# Side-chain requirements of an antibody interface with a Sel1 repeat protein

The target was a Sel1 repeat family protein from Mesosutterella multiformis, or possibly one domain of it: MNGKLGDEMKKDGIPFLEKAAEANDPYGTLNFGLAYLSGTVIALDREKGKALVKKAADLGSDDAASMLESLA

The starting binder was an antibody Fv: VH: QVQLQESGPGLVKPSETLSLTCTVSGGSIESSYRSWIRQPPGKGLEWIGYIDNSGSTNYNPSLKSRVTISVDTSKKQFSLKLSSVTAADTAVYYCARDLNLFANPLISIWGQGTMVTVSS VL: QSALTQPASVSGSPGQSITISCTGTSSDVEDLDFVSWYQQHPGKAPKFMIYDPPDGTSGVSNRFSGSKSGNTASLTISGLQAEDEADYYCSSRDGDVPFAFGGGTKLTVL

Predicted complex (target, then binder):
């Protein structure tokens, strides 16, 4: 496994995360939010990223809930 | 809230198999990668391996020949077996949830940890 | 054996800023794209702190920030407080190893 997924391959994963978020999948919604917060594959967008992490928590992601407690 | 709890024998004899179970409560076992991590007393963290959402495993190369990670979704459990243990395997063992964003580790939730001592 | 190198210890006084580094052994910069940081207080399990990098510009209350330059990621703690005294670990993919932790850094608040 090449740990260096090219930027193009990582960007190819973004549509899957977006579709998962649109389908209200908690895992995909969280990961989409984290992609925005990291700013390494897609442009950094803190407000959108935080909103997606909160949405994932509302959808039942305990991972997201735990992260919101840590960020407080 | 999801909680992870390790269980298994705290004392294992050399050359035997260390066997631990992680029980997931309050949430889904299938929403993240299932990882095992250990920490020898007074030392750093060492990743052991994970089992991903498709059931495929990936192990630390230094341990790969001795490690088996498996999942039982009906019991909301996943397990670690580490064969042929020595004193070097004495550690606190953690089960964990790993989001694995873009193939990079991100441990979102850790178990409490369980001490396993390998002693003759 | 850790593929990520961290200093064994760092120290600072209350109110100061300190930085903890995490350097990969590979020459490939992309191996550290998504560095995660964990805090561990004595006797407790580690916990996730940040996913590189958080918003530091508006964060009067956000004292932890991550950054990356080349093959080195950094965790900066500003406004150092006594409760920040803990062990800190980084994690990332490093080359063909899908999951590596740094060796850990003990932060002492003087």
């Amino acid at each position: 496994m090449n740990g260096k997924l090219g930027d193009e391959m990582k960007k190819d994963g973004i549509p899957f995360l977006e579709k998962a978020a649109e389908a209200n999948d908690p895992y995909g919604t969280l990961n989409f939010g984290l992609a925005y917060l990291s700013g390494t594959v897609i442009a950094l967008d803190r407000e959108k990223g935080k909103a997606l992490v909160k949405k994932a928590a509302d959808l039942g992601s305990d991972d997201a809930a735990s992260m919101l407690e840590s960020l407080a | 809230q999801v909680q992870l709890q390790e269980s298994g024998p705290g004392l294992v004899k050399p050359s035997e198999t260390l066997s631990l179970t992680c029980t997931v409560s309050g949430g889904s076992i299938e929403s993240s990668y299932r990882s095992w991590i250990r920490q020898p007393p007074g030392k750093g963290l060492e990743w052991i391996g994970y089992i991903d959402n498709s059931g495929s495993t990936n192990y630390n190369p230094s341990l790969k020949s001795r490690v088996t990670i498996s999942v039982d979704t009906s019991k909301k459990q996943f397990s670690l077996k580490l064969s042929s243990v020595t004193a070097a395997d004495t550690a606190v063992y953690y089960c964990a949830r790993d989001l694995n964003l873009f193939a990079n580790p991100l441990i979102s939730i850790w178990g409490q940890g369980t001490m396993v001592t390998v002693s003759s | 054996q850790s593929a990520l190198t961290q200093p064994a210890s760092v120290s600072g006084s209350p109110g100061q800023s300190i930085t903890i580094s995490c350097t990969g052994t590979s020459s490939d910069v992309e191996d550290l794209d998504f560095v995660s940081w964990y805090q561990q207080h004595p006797g407790k399990a580690p916990k996730f702190m940040i996913y590189d990098p958080p918003d530091g510009t508006s964060g009067v209350s956000n004292r932890f920030s991550g950054s990356k330059s080349g093959n080195t990621a950094s965790l900066t703690i500003s406004g150092l407080q006594a409760e920040d005294e803990a062990d800190y670990y980084c994690s990332s993919r490093d080359g063909d190893v899908p999951f590596a932790f740094g060796g850990g850094t003990k932060l002492t608040v003087l």

The site combined nonpolar helical surfaces with an acidic pair, Asp62 and Asp63, and was initially engaged mainly by CDR-H3. Heavy-chain Arg97 formed a salt bridge with target Asp63, while heavy-chain Phe102 lay among target Lys10, Ile14, Leu17, Ala35 and Val41. All structures and binding changes were computed, and none was measured experimentally.

Numbering is sequential along each chain, not by an antibody scheme, and residues without a chain label belong to the target. Each mutant was made from, and compared with, the best design so far, termed the working design.

## CDR-H3 and the central helices

The first mutant combined heavy-chain L99H, N100I and S108L with light-chain D55E and was predicted to improve binding. In a shifted pose, heavy-chain His99 kept the leucine's contacts with Leu30 and Asp63, reached Tyr27 and Met67, and hydrogen-bonded to Asn31 and Asp63. A polar ring plausibly suited this mixed surface. Heavy-chain Ile100 gained backbone hydrogen bonds to Tyr27 and Asn31, and heavy-chain Leu108 exchanged a hydrogen bond to Asp63 for contact with Met67. Light-chain Glu55 had no stable partner. All four edits were carried forward, their contributions unresolved.

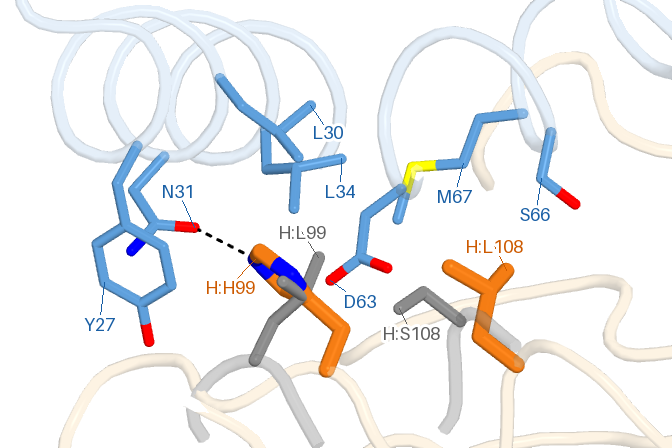
Heavy-chain L99H and S108L are shown near Tyr27, Asn31, Asp63 and Met67, with old side chains gray, new ones orange and target residues blue. Each close-up shows one of several predicted models, with close polar atoms joined by dashes; some don't hold up in repeat predictions, and the text doesn't count them.

Heavy-chain L108F with light-chain Y51H underperformed in silico. The phenylalanine retained Met67 but lost Asp63, and the histidine traded the tyrosine's contact with Ser38 for a backbone hydrogen bond to Arg46. The binder moved, and heavy-chain Ile100 lost its bond to Tyr27. Either edit could have been responsible.

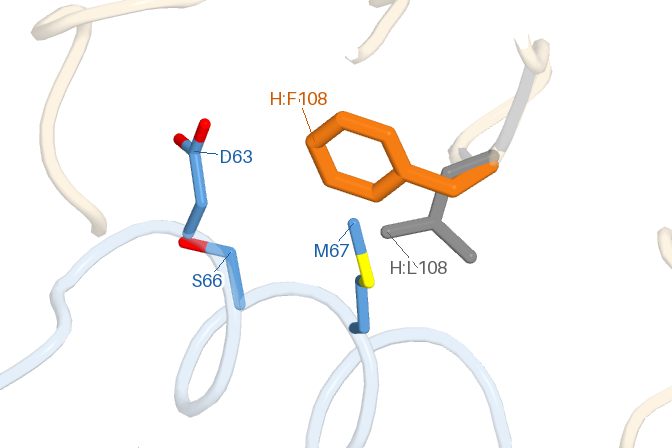
Heavy-chain L108F is shown beside Asp63, Ser66 and Met67, with the old binder laid onto the new pose.

With heavy-chain L101F and light-chain P53Q, predicted affinity rose. Heavy-chain Phe101 kept Asn31 and Leu34 and extended to Ala35 and Thr40, suggesting that the larger ring covered this helix more fully. Light-chain Gln53 rested against Leu71, whereas the proline had only grazed Ser38 and Thr40. Both edits entered the working design.

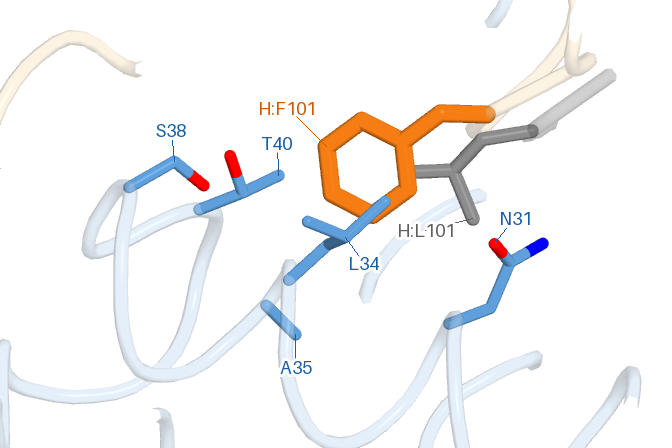
Heavy-chain L101F is shown with Asn31, Leu34, Ala35, Ser38 and Thr40.

Heavy-chain R97I with light-chain D96T was predicted to impair binding severely. The salt bridge to Asp63 disappeared, as did the contact between light-chain Asp96 and Asn2, and neither replacement engaged the target consistently in the altered pose. The lost charge pair was the likelier cause, although this mutant did not isolate it.

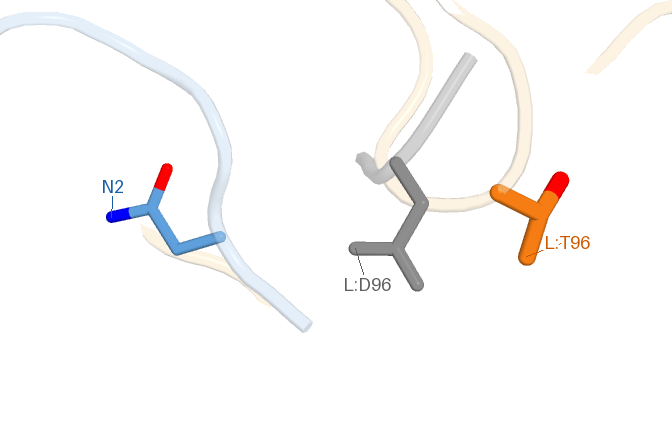
Light-chain D96T is shown beside Asn2.

Combining heavy-chain H99F, I100S and L108P with light-chain D94T lowered predicted affinity sharply. The complex could not be modelled reliably, so new contacts were unknown. Phenylalanine could not have reproduced the histidine's hydrogen bonds to Asn31 and Asp63, and proline may have distorted the loop where leucine had met Asp63, Ser66 and Met67.

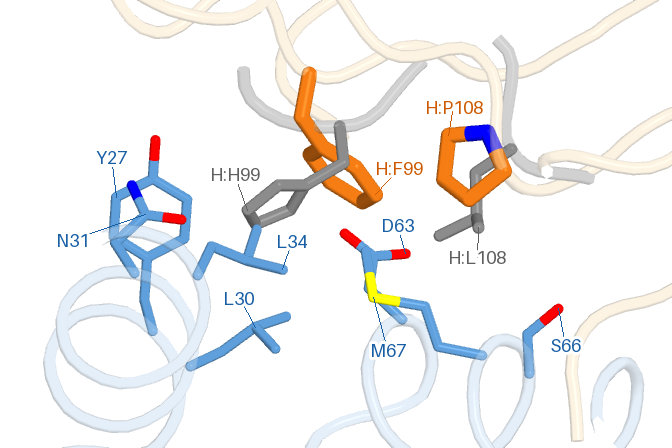
Heavy-chain H99F and L108P are laid onto the earlier pose near Asn31, Asp63, Ser66 and Met67.

## CDR-L2 and the flanks of the site

Light-chain P54S alone outperformed the working design in silico and was retained. The proline had touched Leu37, Lys50 and Leu71, whereas serine touched only Leu37. However, the binder resettled: heavy-chain Ser28 hydrogen-bonded to Asp62, heavy-chain Leu106 met Met67, and light-chain Glu30 formed a salt bridge with Lys4, although heavy-chain Phe101 and Phe102 left Thr40. The benefit therefore appeared indirect, perhaps arising from release of proline's backbone constraint.

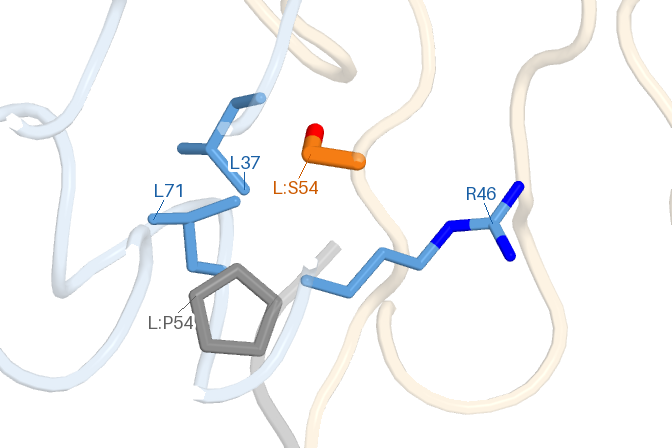
Light-chain P54S is shown with Leu37, Arg46 and Leu71, with the old binder laid onto the new pose.

A mutant carrying heavy-chain F102G and L108F with light-chain E30G and Q53V was predicted to impair binding greatly. No dependable pose emerged. The edits removed the ring that had lain against Leu5, Lys10, Ile14 and Leu17, the carboxylate paired with Lys4, and a glutamine that now engaged Leu37, Ser38, Leu44 and Arg46. Any of these losses could have contributed.

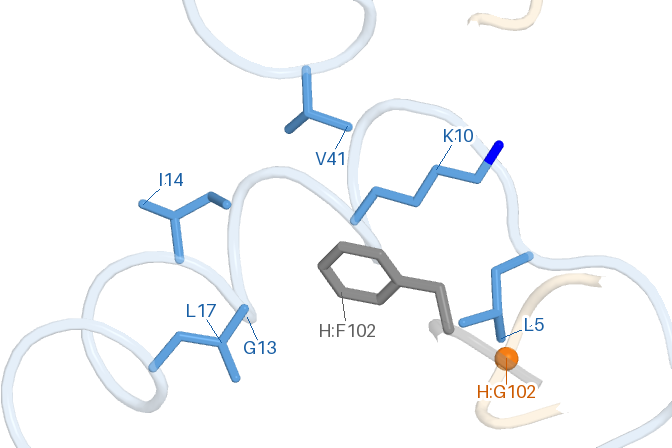
Heavy-chain F102G is laid onto the earlier pose among Leu5, Lys10, Ile14 and Leu17.

For heavy-chain E30Y, I100L and I109T with light-chain G56L, predicted affinity fell steeply. The binder's placement became uncertain. Heavy-chain Glu30 had hydrogen-bonded to Ser61 and the backbone of Asp62 and Asp63 despite their like charges, an arrangement tyrosine might not have sustained. Heavy-chain Ile109 had contacted Ser66, and light-chain Gly56 had skirted Leu71, so altered packing was also possible.

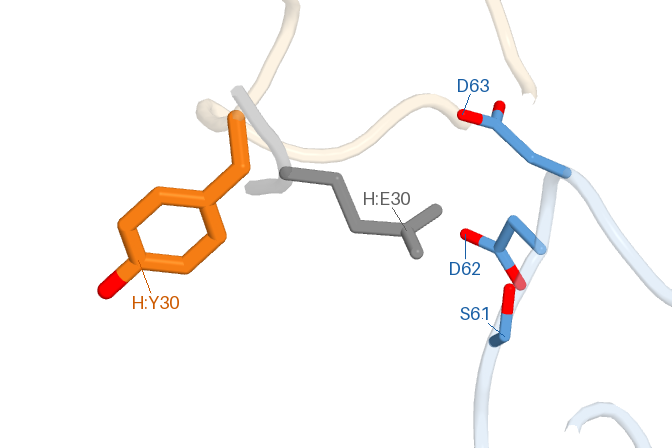
Heavy-chain E30Y is laid onto the earlier pose beside Ser61, Asp62 and Asp63.

The single edit light-chain D52L underperformed in silico. Leucine contacted Ser38 as aspartate had, so local contacts did not explain the result. The pose moved, however, and heavy-chain Glu30 lost its hydrogen bonds to Ser61 and the Asp63 backbone.

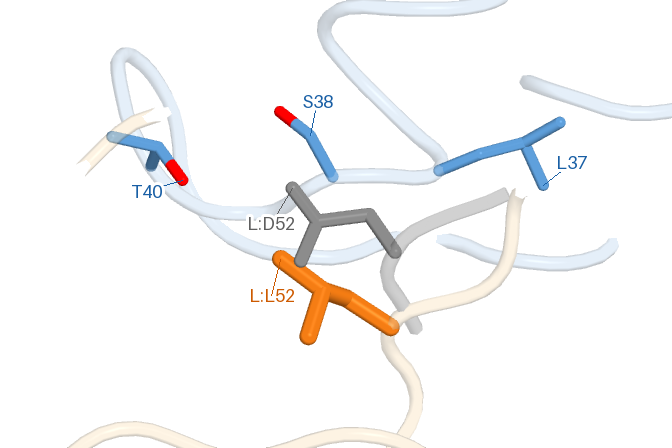
Light-chain D52L is shown with Leu37, Ser38 and Thr40.

## The surface around Asp63

Pairing heavy-chain H99I with light-chain Q53K caused a large fall in predicted affinity. Isoleucine touched only Leu30 and Asp63, like the original leucine, and made neither of the histidine's hydrogen bonds. Lysine preserved the backbone bond to Arg46 but lost the glutamine's contacts with Leu37, Ser38 and Leu44. Two polar networks were thus eroded together, and their costs could not be separated.

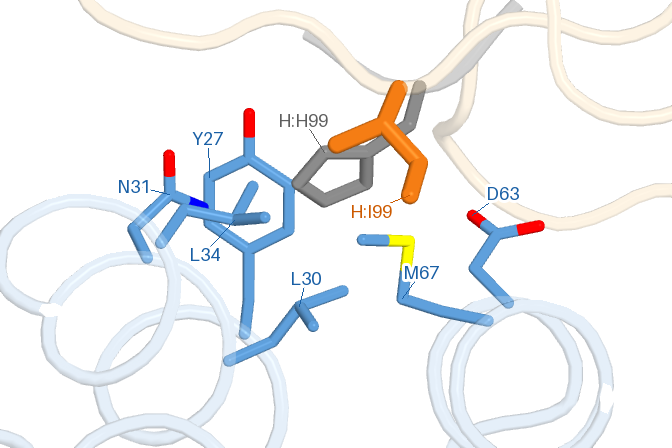
Heavy-chain H99I is shown among Tyr27, Leu30, Asn31, Asp63 and Met67.

Heavy-chain R97D, made alone, was predicted to impair binding severely. It replaced the positive partner of Asp63 with a negative charge, and no reliable complex was obtained. Together with the earlier isoleucine mutant, this suggested that the salt bridge was an anchor, with repulsion a possible further penalty here.

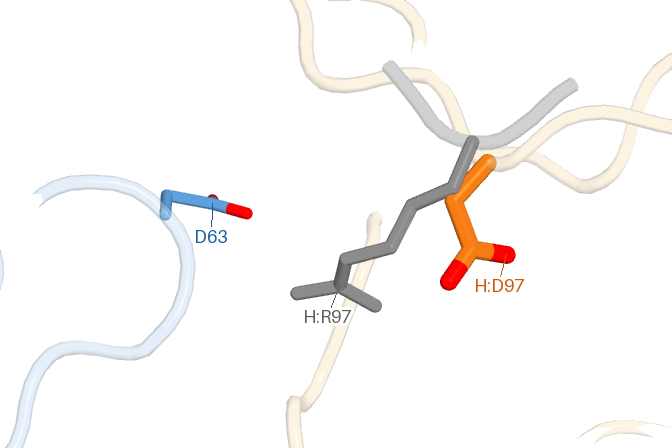
Heavy-chain R97D is shown with Asp63.

## The light-chain loops and adjoining CDR-H3

When light-chain D33N and G95L were introduced, predicted affinity fell. The neutral asparagine lost the salt bridge to Lys10 and lay against Thr40 instead. Leucine found no lasting contact where glycine had brushed Lys4. Loss of charge pairing was a reasonable explanation, although replacing glycine might also have strained CDR-L3.

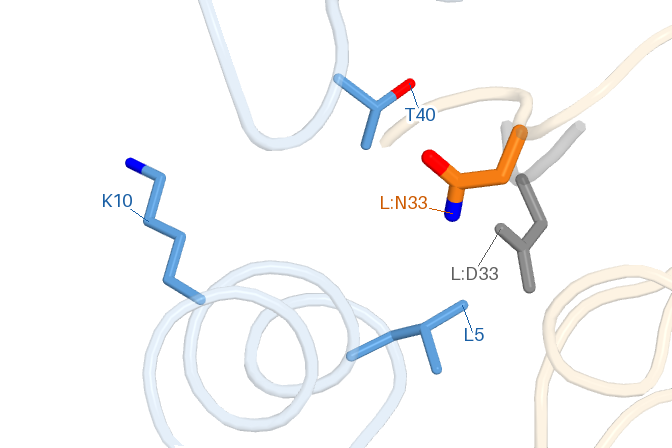
Light-chain D33N is shown with Leu5, Lys10 and Thr40.

Light-chain D52N underperformed by a wide margin in silico. Contact with Ser38 became marginal, the pose changed, and the salt bridge from light-chain Glu30 to Lys4 broke. Light-chain Asp33 also approached the like-charged Asp7. Since both leucine and the similarly shaped asparagine were disfavored, the charge of light-chain Asp52 may have helped orient the binder, though it formed no salt bridge with the target.

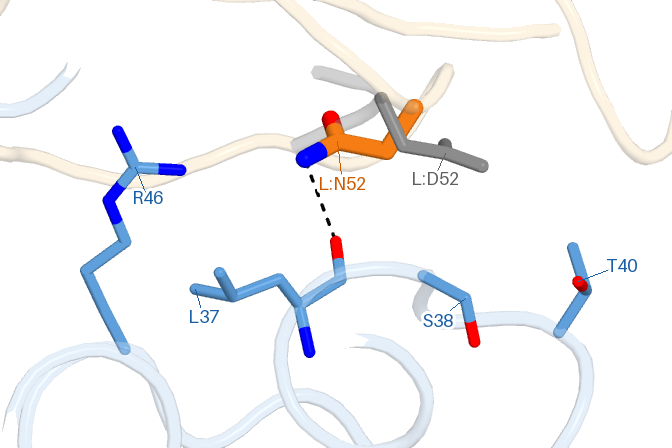
Light-chain D52N is shown with Leu37, Ser38, Thr40 and Arg46.

Heavy-chain H99N with light-chain S58V was predicted to impair binding. Asparagine retained the hydrogen bond to Asn31 but lost the bond to Asp63 and all of the ring's packing. Valine gained Leu37, Val53 and Met67 on the target, where serine had scarcely reached Leu71 and Ala72. These gains apparently did not offset the losses.

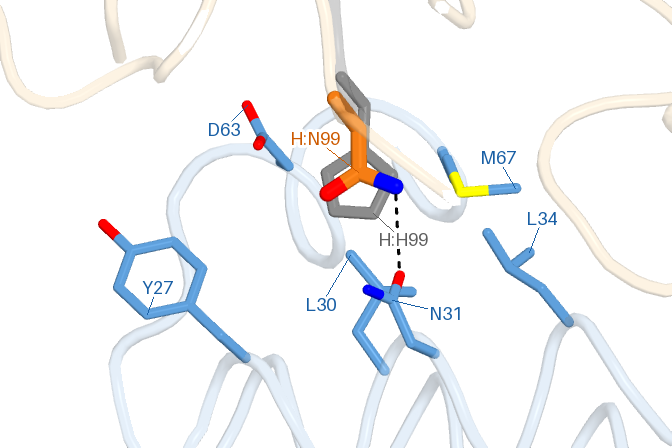
Heavy-chain H99N is shown among Tyr27, Leu30, Asn31, Asp63 and Met67.

With heavy-chain F102G and light-chain Q53V, predicted affinity fell sharply. In a displaced pose, glycine made only a backbone hydrogen bond to Glu8, giving up Leu5, Lys10, Ile14 and Leu17. Valine replaced the glutamine's network with a glancing contact at Leu71. This pair thus sufficed for a large predicted loss, although neither edit was tested alone.

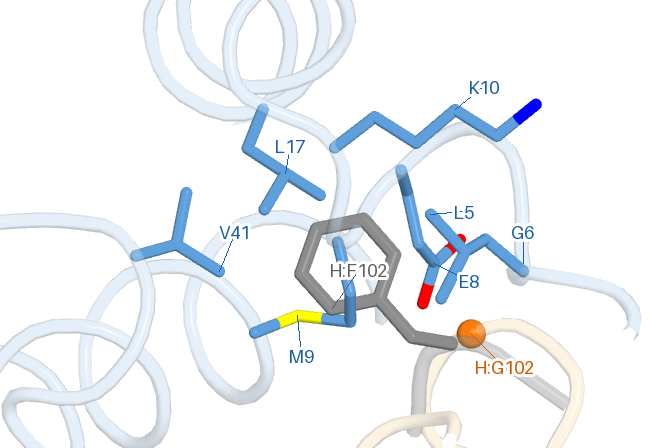
Heavy-chain F102G is shown with Leu5, Glu8, Lys10 and Leu17.

## The interface as a whole

The best design was the one obtained with light-chain P54S, which also carried heavy-chain L99H, N100I, L101F and S108L and light-chain P53Q and D55E. It far outperformed the starting antibody in silico, and its interface was modelled with confidence.

Its sequence was: VH: QVQLQESGPGLVKPSETLSLTCTVSGGSIESSYRSWIRQPPGKGLEWIGYIDNSGSTNYNPSLKSRVTISVDTSKKQFSLKLSSVTAADTAVYYCARDHIFFANPLILIWGQGTMVTVSS VL: QSALTQPASVSGSPGQSITISCTGTSSDVEDLDFVSWYQQHPGKAPKFMIYDQSEGTSGVSNRFSGSKSGNTASLTISGLQAEDEADYYCSSRDGDVPFAFGGGTKLTVL

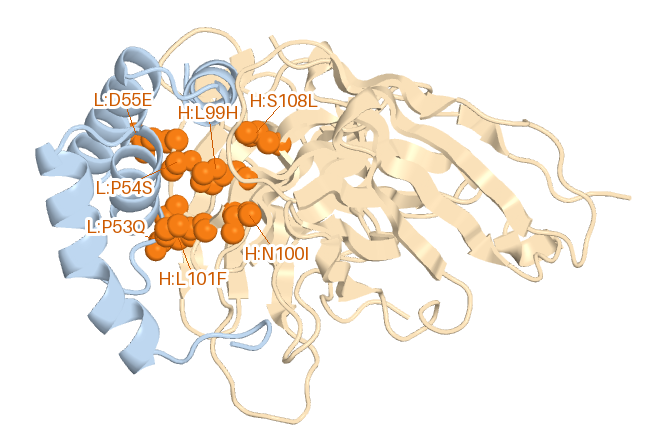
The final complex is shown with the target pale blue, the binder pale orange and side chains that differ from the start as orange spheres.

The predictions favored an interface centered on CDR-H3, with heavy-chain Arg97 supplying a positive charge to Asp63 and heavy-chain His99 both packing and hydrogen-bonding between Asn31 and Asp63. They also favored aromatic rings at heavy-chain 101 and 102, against Leu34 and the Ile14–Leu17 patch respectively, and leucine at heavy-chain 108 beside Met67. Apart from the arginine, these preferences rested on combined edits, as did that for heavy-chain Glu30 beside Ser61.

In CDR-L2, the predictions favored light-chain Asp52, a hydrogen-bonding light-chain Gln53 near Leu37 and Ser38, and serine over proline at light-chain 54. Acidic residues at light-chain 30 and 33 complemented Lys4 and Lys10. The changes to avoid, on this computed evidence, were neutralizing or reversing these binder charges, removing the ring at heavy-chain 102, and replacing heavy-chain His99 with a side chain that offered only packing or only hydrogen bonding.